Engineer: How does a small helical binder cover a greasy, tryptophan-bearing surface while satisfying the polar groups around it? The target is a DUF1488 family protein from Ramlibacter.

Target sequence: MERIEGPVHGHYLAAYTVASNEGHYGYAKICVRKPECVWETASAVFKVAAGPFNNEASALTRVIDKAAQELREASEWQVLWDFACP

Starting minibinder: SEEVKRFILERLELPEEYTKSGLVAVFAAENIVEIFRENNLKISKEFLEEILEIFKKIAPKDLKRIEKVLREVA

Modelled complex:
């Protein structure tokens, strides 16, 4: 199960699920540009994982929500990087 | 470009924030890239190595991701 979301704080999420004997794991790649597909690696700069969950839909939704929250929290730090050349 | 270098190095002196979240460290690298791009600057090999040594200390788990980001201005 796969999904591309965005933009979220200047980034895109390429999310997918992996089934195991423990349940379903979600993975979300955080990308600086919109990827053409979930399996593209060139734009990915970070990866978030969540799981296991009882089903694929929960794994996908939960990992997307987790990645969006981490982006939101990290973006609060941005003020330190406001640079102005006189 | 000395002003740019000083600005960057001052922000990297806050290691507690970077060790708390690997994504914050990646964002720091993205901001360095944006600063160089906005000022039409290329990062010198010497400065890149200096920055990578700092990231190696404060966000070692994310060093490969940070290096990938920083190479965009190398």
């Amino acid at each position: 199960m796969e999904r591309i979301e965005g933009p979220v704080h200047g980034h895109y999420l390429a999310a997918y699920t992996v089934a195991s004997n423990e349940g379903h794991y979600g993975y979300a790649k955080i990308c600086v540009r919109k990827p053409e597909c979930v399996w593209e690696t060139a734009s990915a700069v970070f990866k978030v994982a969540a799981g296991p969950f009882n089903n694929e839909a929960s794994a996908l939704t939960r990992v997307i929500d987790k990645a969006a929250q981490e982006l939101r929290e990290a973006s609060e730090w941005q003020v330190l990087w406001d640079f102005a050349c006189p | 470009s000395e002003e740019v270098k000083r600005f960057i190095l001052e922000r990297l002196e806050l290691p507690e924030e970077y060790t708390k979240s690997g994504l914050v460290a990646v964002f720091a690298a993205e901001n360095i890239v944006e600063i160089f791009r906005e000022n039409n600057l290329k990062i010198s090999k010497e400065f890149l190595e200096e920055i990578l040594e700092i990231f190696k200390k404060i966000a070692p788990k994310d060093l490969k991701r940070i290096e990938k980001v920083l190479r965009e201005v190398a």

Analyst: Initially, the binder's first two helices surround target W77 and W81, while binder L23 sits among target I30, F46, E70, L71 and A74. The fourth helix adds contacts along one edge. All structures and binding changes here are computed, with no measurement to confirm them.

Engineer: The first step edits the binder with Y to H at position 18 and I to Q at position 58. What happens?

Analyst: Predicted affinity falls sharply. Binder Y18, in the first helix, only grazes target W81, and I58, in the third, has no lasting target contact. The variant cannot be placed reliably. A polar glutamine might disturb the binder's own core, but the contacts give no explanation.

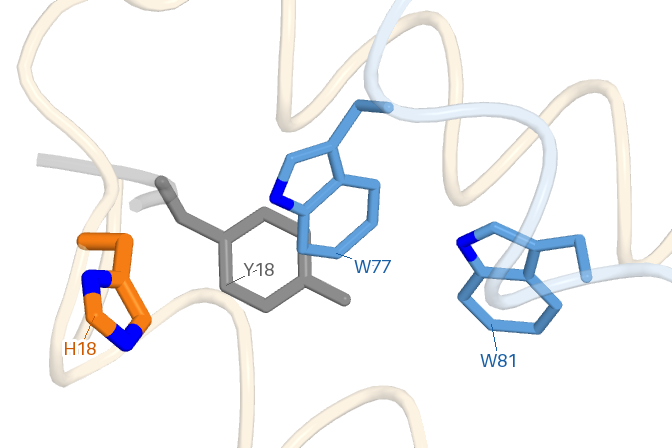
Y to H at position 18, overlaid on the earlier pose near target W77 and W81, with the old side chain gray, the new one orange and target residues blue. Throughout, dashed lines are the polar contacts of just the one model drawn; the text goes by what most predictions agree on, which may be fewer bonds.

Engineer: What about E to G at position 3, E to K at position 17 and L to D at position 23?

Analyst: That scores far below the starting design, with no dependable placement. In the first helix, binder E3 is peripheral and E17 lies against target W77. The likeliest culprit is D23 in the second helix, which would put a charge into a largely nonpolar pocket, next to acidic target E70.

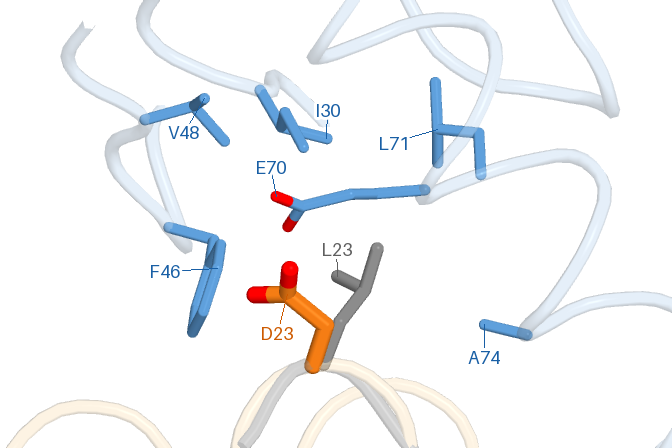
L to D at position 23, overlaid on the earlier pose among target I30, F46, V48, E70, L71 and A74.

Engineer: And L to A at position 23 with K to R at position 68?

Analyst: It is predicted to bind much worse, and its position is uncertain. Alanine would leave the leucine's pocket underfilled, suggesting that size matters as well as greasiness. But binder K68, in the fourth helix, hydrogen-bonds to the backbone of target T41 and A44, so either edit could be responsible.

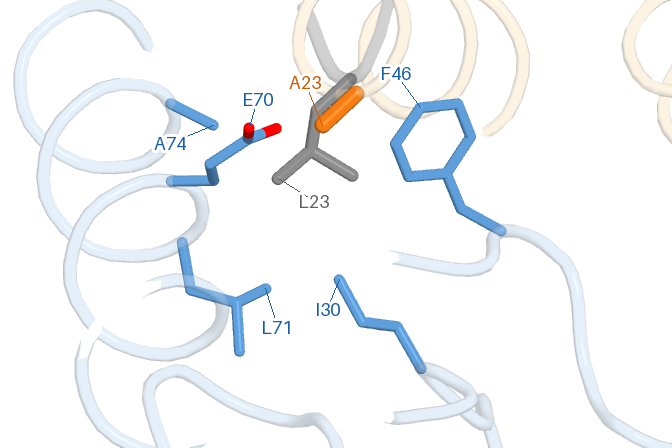
L to A at position 23, with target I30, F46, E70, L71 and A74.

Engineer: Next come F to L at position 7, R to L at position 11 and D to S at position 62.

Analyst: Predicted affinity decreases steeply, and no reliable complex emerges. In the first helix, binder F7 covers target W81 and F83, and R11 hydrogen-bonds to the target L80 backbone. Leucine side chains offer neither an aromatic face nor a hydrogen-bond donor, which may explain it. Binder D62, in a loop, only brushes target F46.

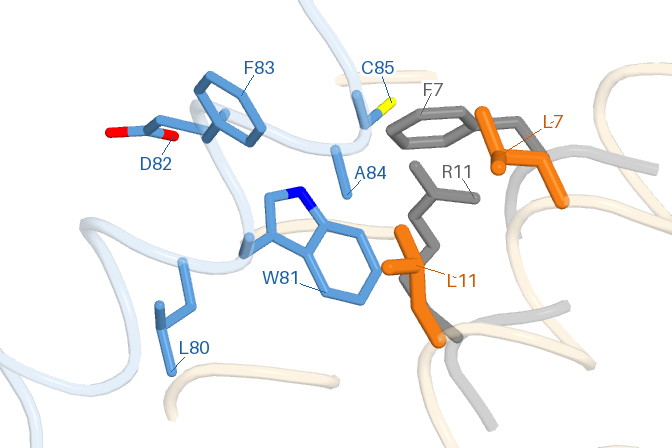
F to L at position 7 and R to L at position 11, near target L80, W81, F83 and C85.

Engineer: How about L to I at position 14, Y to K at position 18 and K to R at position 68?

Analyst: This comes out far behind in the prediction. Binder I14 and K18, in the first helix, both reach target W77, but E17 lets go of it. Binder R68 merely grazes target A44, and the lysine's backbone hydrogen bonds vanish, plausibly outweighing the gains.

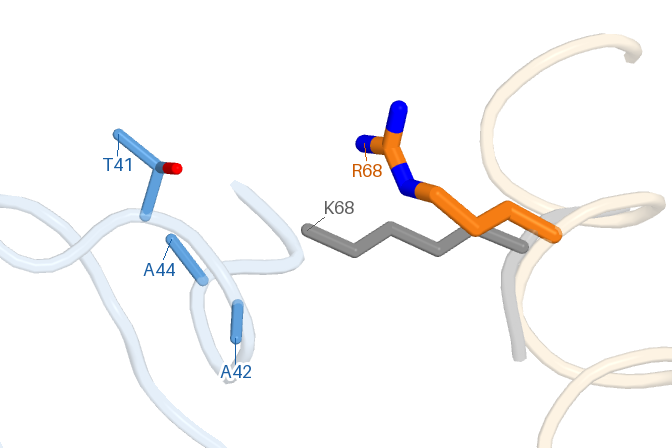
K to R at position 68, near target T41, A42 and A44.

Engineer: What do E to S at position 3 and A to L at position 28 do?

Analyst: They score far below the starting design. Binder S3 loses only faint contacts. In the second helix, A28 rests against target W81, and leucine also reaches target W77. However, binder F7 leaves target W81 and R11 loses its hydrogen bond, suggesting that the extra bulk displaces its neighbors.

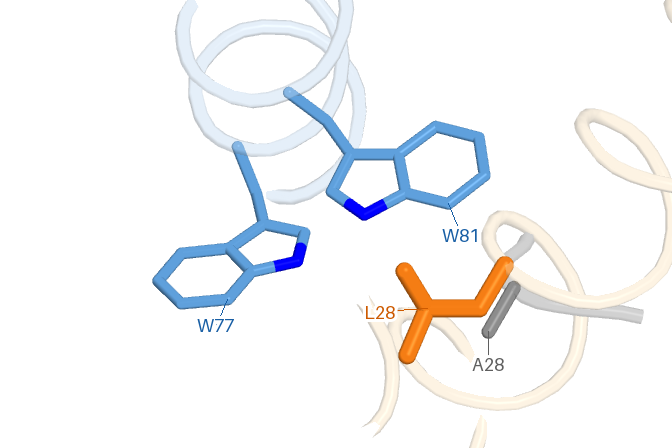
A to L at position 28, beside target W77 and W81.

Engineer: Now take E to R at position 3, P to I at position 15 and F to Y at position 36.

Analyst: Predicted affinity rises, making this the working design. Binder P15, in the first helix, offers the target nothing lasting, whereas isoleucine nestles against target W77, L80 and W81. Binder T19 also meets W77 as E17 leaves it. With R3 marginal and second-helix Y36 out of contact, the new nonpolar coverage is the probable cause, though it is not isolated.

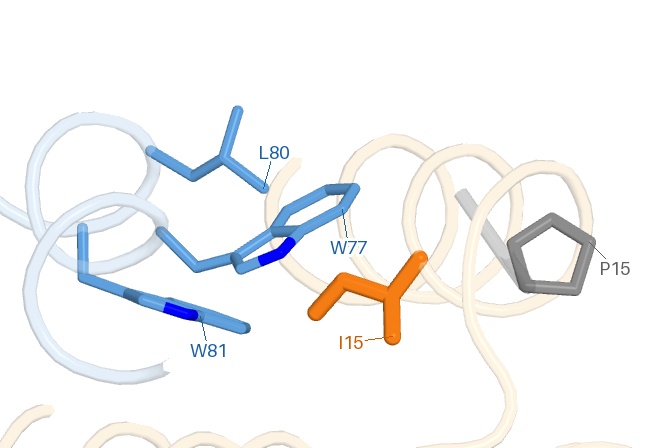
P to I at position 15, with the old binder overlaid on the new pose beside target W77, L80 and W81.

Engineer: From there, what about L to F at position 14 and A to V at position 28?

Analyst: Predicted affinity falls a long way. Binder F14 gives up leucine's faint contacts with target W77 and L80. Binder V28 still touches target W81, but R11 and I15 both lose target L80, hydrogen bond included. As with leucine, position 28 may lack room.

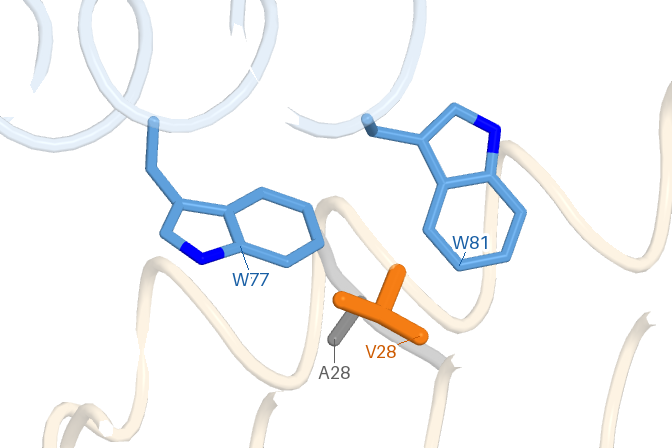
A to V at position 28, beside target W77 and W81.

Engineer: And F to Q at position 7 with I to Q at position 8?

Analyst: That scores far below the working design and cannot be positioned with confidence. Binder F7 covers target W81 and C85, while its neighbor I8 skims W81. Polar amides probably make poor substitutes on this nonpolar face, and may also weaken the binder's fold.

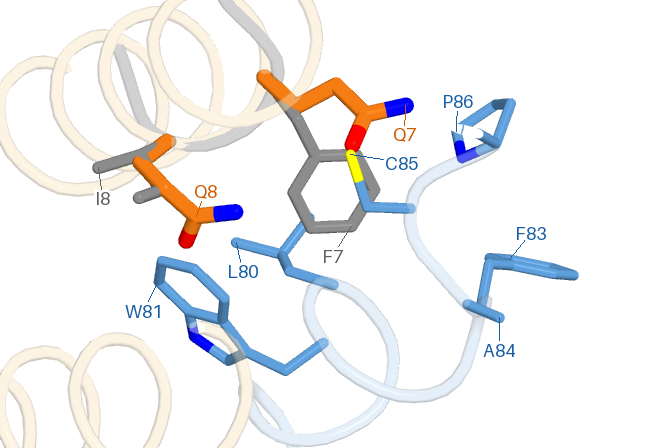
F to Q at position 7 and I to Q at position 8, overlaid on the earlier pose near target W81, F83, C85 and P86.

Engineer: What follows from Y to H at position 18 and E to K at position 38?

Analyst: The pair is predicted to bind better, and both edits carry forward. Binder H18 keeps the target W77 contact that tyrosine now makes. In the second helix, lysine replaces an unengaged glutamate and hydrogen-bonds to the backbone of target P86. Binder F7, R11 and I35 also gain contacts along that tail, so the gain may come from there. Histidine is evidently tolerated here, casting suspicion on Q58 in the first step.

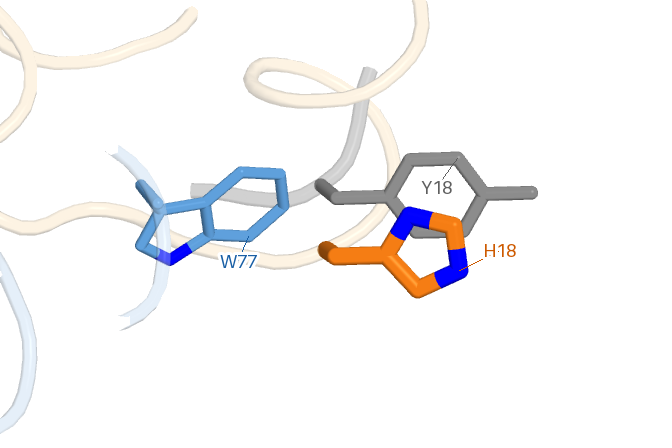
Y to H at position 18, beside target W77.

Engineer: Then R to N at position 11 with L to A at position 12?

Analyst: Predicted affinity decreases. Binder N11 still touches target W81 but loses arginine's hydrogen bonds to the backbone of target L80 and F83. Its neighbor A12 no longer reaches W81, and binder I15 and T19 leave target W77. Shorter side chains seem to loosen the first helix's hold.

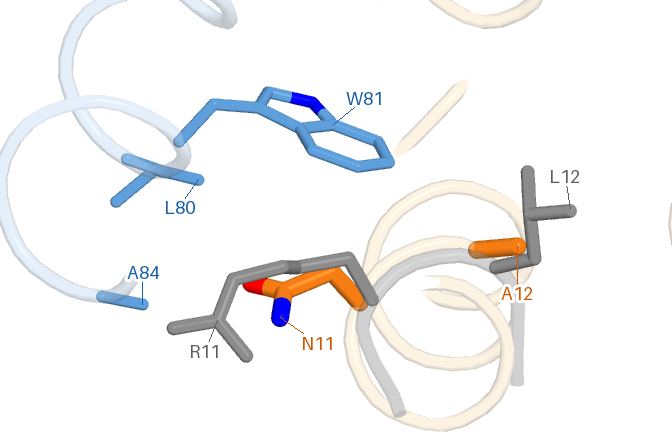
R to N at position 11 and L to A at position 12, with the old binder overlaid on the new pose near target L80, W81 and A84.

Engineer: Suppose R to N at position 11 comes with H to L at position 18.

Analyst: It comes out far behind in the prediction. Binder L18 maintains contact with target W77, and N11 with target L80 and W81. Yet arginine's hydrogen bonds disappear again, as does one from binder N39 to target P86. Asparagine is probably too short to reach the backbone that arginine does.

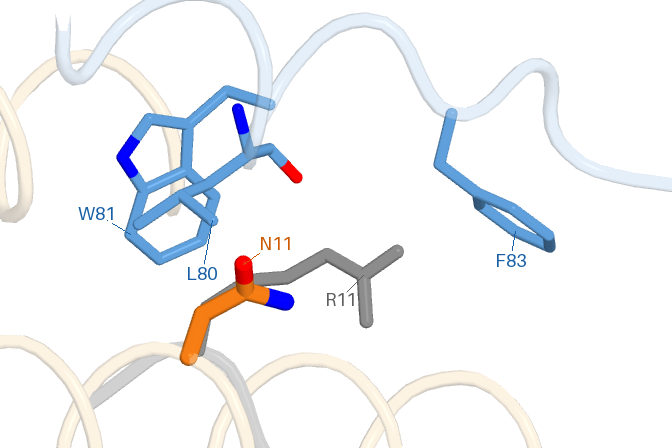
R to N at position 11, near target L80, W81 and F83.

Engineer: What of K to S at position 20, E to K at position 49 and D to I at position 62?

Analyst: They score below the working design. Binder positions 20, in a loop, and 49, in the third helix, stay clear of the target. Binder I62 touches target F46, as aspartate now does, but V26 loses F46. The contacts say little more about why.

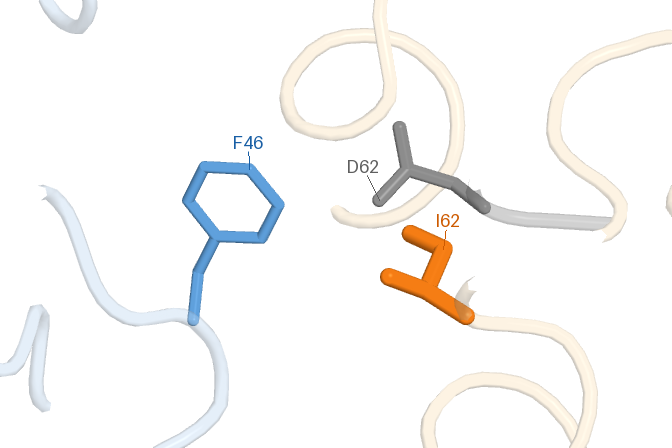
D to I at position 62, beside target F46.

Engineer: And R to A at position 3 with L to A at position 12?

Analyst: That is predicted to bind worse. Binder position 3 has no persistent contact either way, but A12 again loses target W81. The binder shifts, with V4 and F7 leaving target P86. Leucine may help hold the first helix in register.

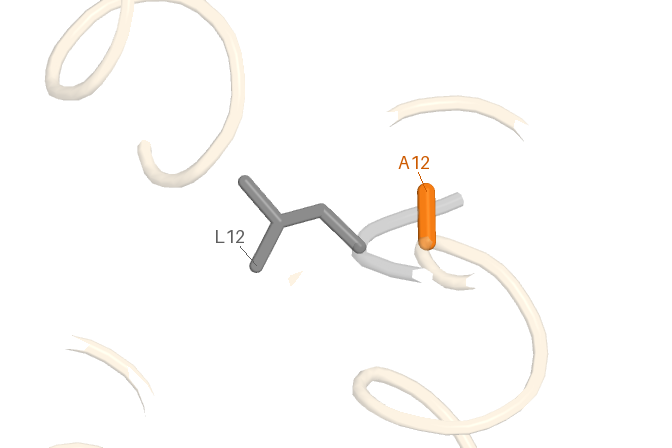
L to A at position 12, with the old binder overlaid on the new pose and no target residue close enough to draw.

Engineer: How do E to A at position 30 and I to V at position 51 fare?

Analyst: Predicted affinity increases, so both join the working design. Binder E30, in the second helix, only grazes target V45, and alanine makes no lasting contact. Neither does either residue at position 51, in the third helix. Removing a poorly paired charge might help, but the contacts do not explain the gain.

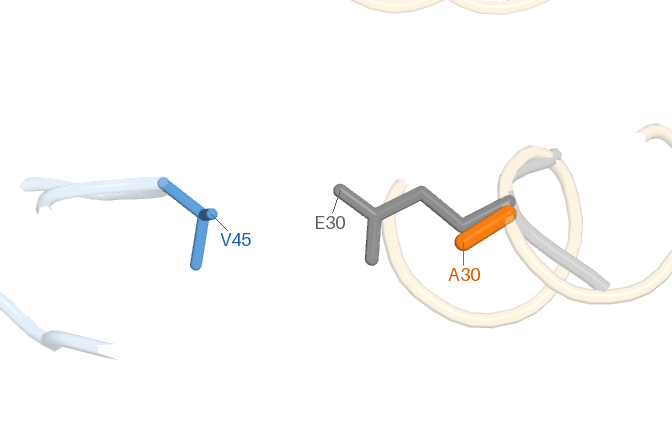
E to A at position 30, near target V45.

Engineer: What about L to A at position 12 with D to I at position 62?

Analyst: Predicted affinity falls. Binder A12 and I62 only skim target W81 and F46, respectively, where the old residues sit snugly. Binder R65 gains a hydrogen bond to the target V45 backbone, but V4 and F7 again leave target P86, consistent with leucine steadying that helix.

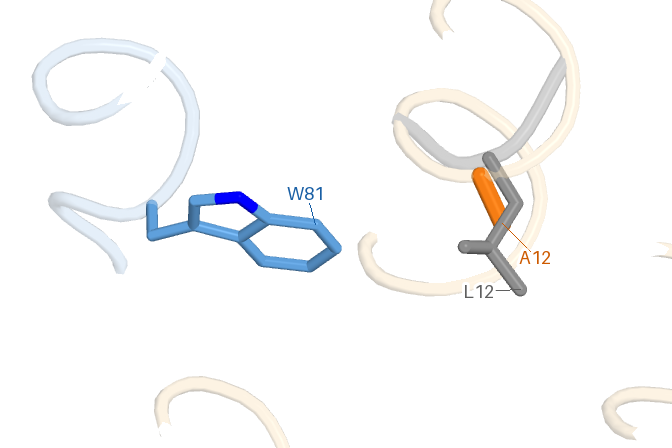
L to A at position 12, beside target W81.

Engineer: Which design is best overall?

Analyst: The working design, which carries R3, I15, H18, A30, Y36, K38 and V51. It is predicted to bind far better than the start, with a confidently modelled interface.

Final sequence: SERVKRFILERLELIEEHTKSGLVAVFAAANIVEIYRKNNLKISKEFLEEVLEIFKKIAPKDLKRIEKVLREVA

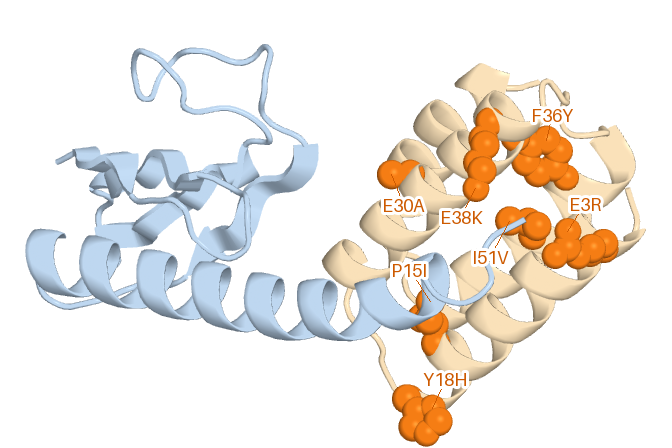
The final complex, with the target pale blue, the binder pale orange and side chains that differ from the start as orange spheres.

Engineer: So what does this target want?

Analyst: The predictions favor nonpolar cover for target W77 and W81: an aromatic at binder position 7, substantial aliphatic side chains at 12 and 15, and a small alanine at 28. Binder L23 fills the pocket by target F46 and L71, with F27 alongside.

Around that core, they favor hydrogen-bond donors with enough reach: binder R11 to the target L80 backbone, and K38 and N39 to the target P86 backbone. Binder N31 and T19 also bond to target Q78 and E73.

They disfavor charge or shrinkage at binder position 23, polar residues at 7 and 8, shorter side chains at 11 and 12, bulk at 28, isoleucine at 62 and arginine at 68. Since every step combines edits, each single-position preference remains an inference.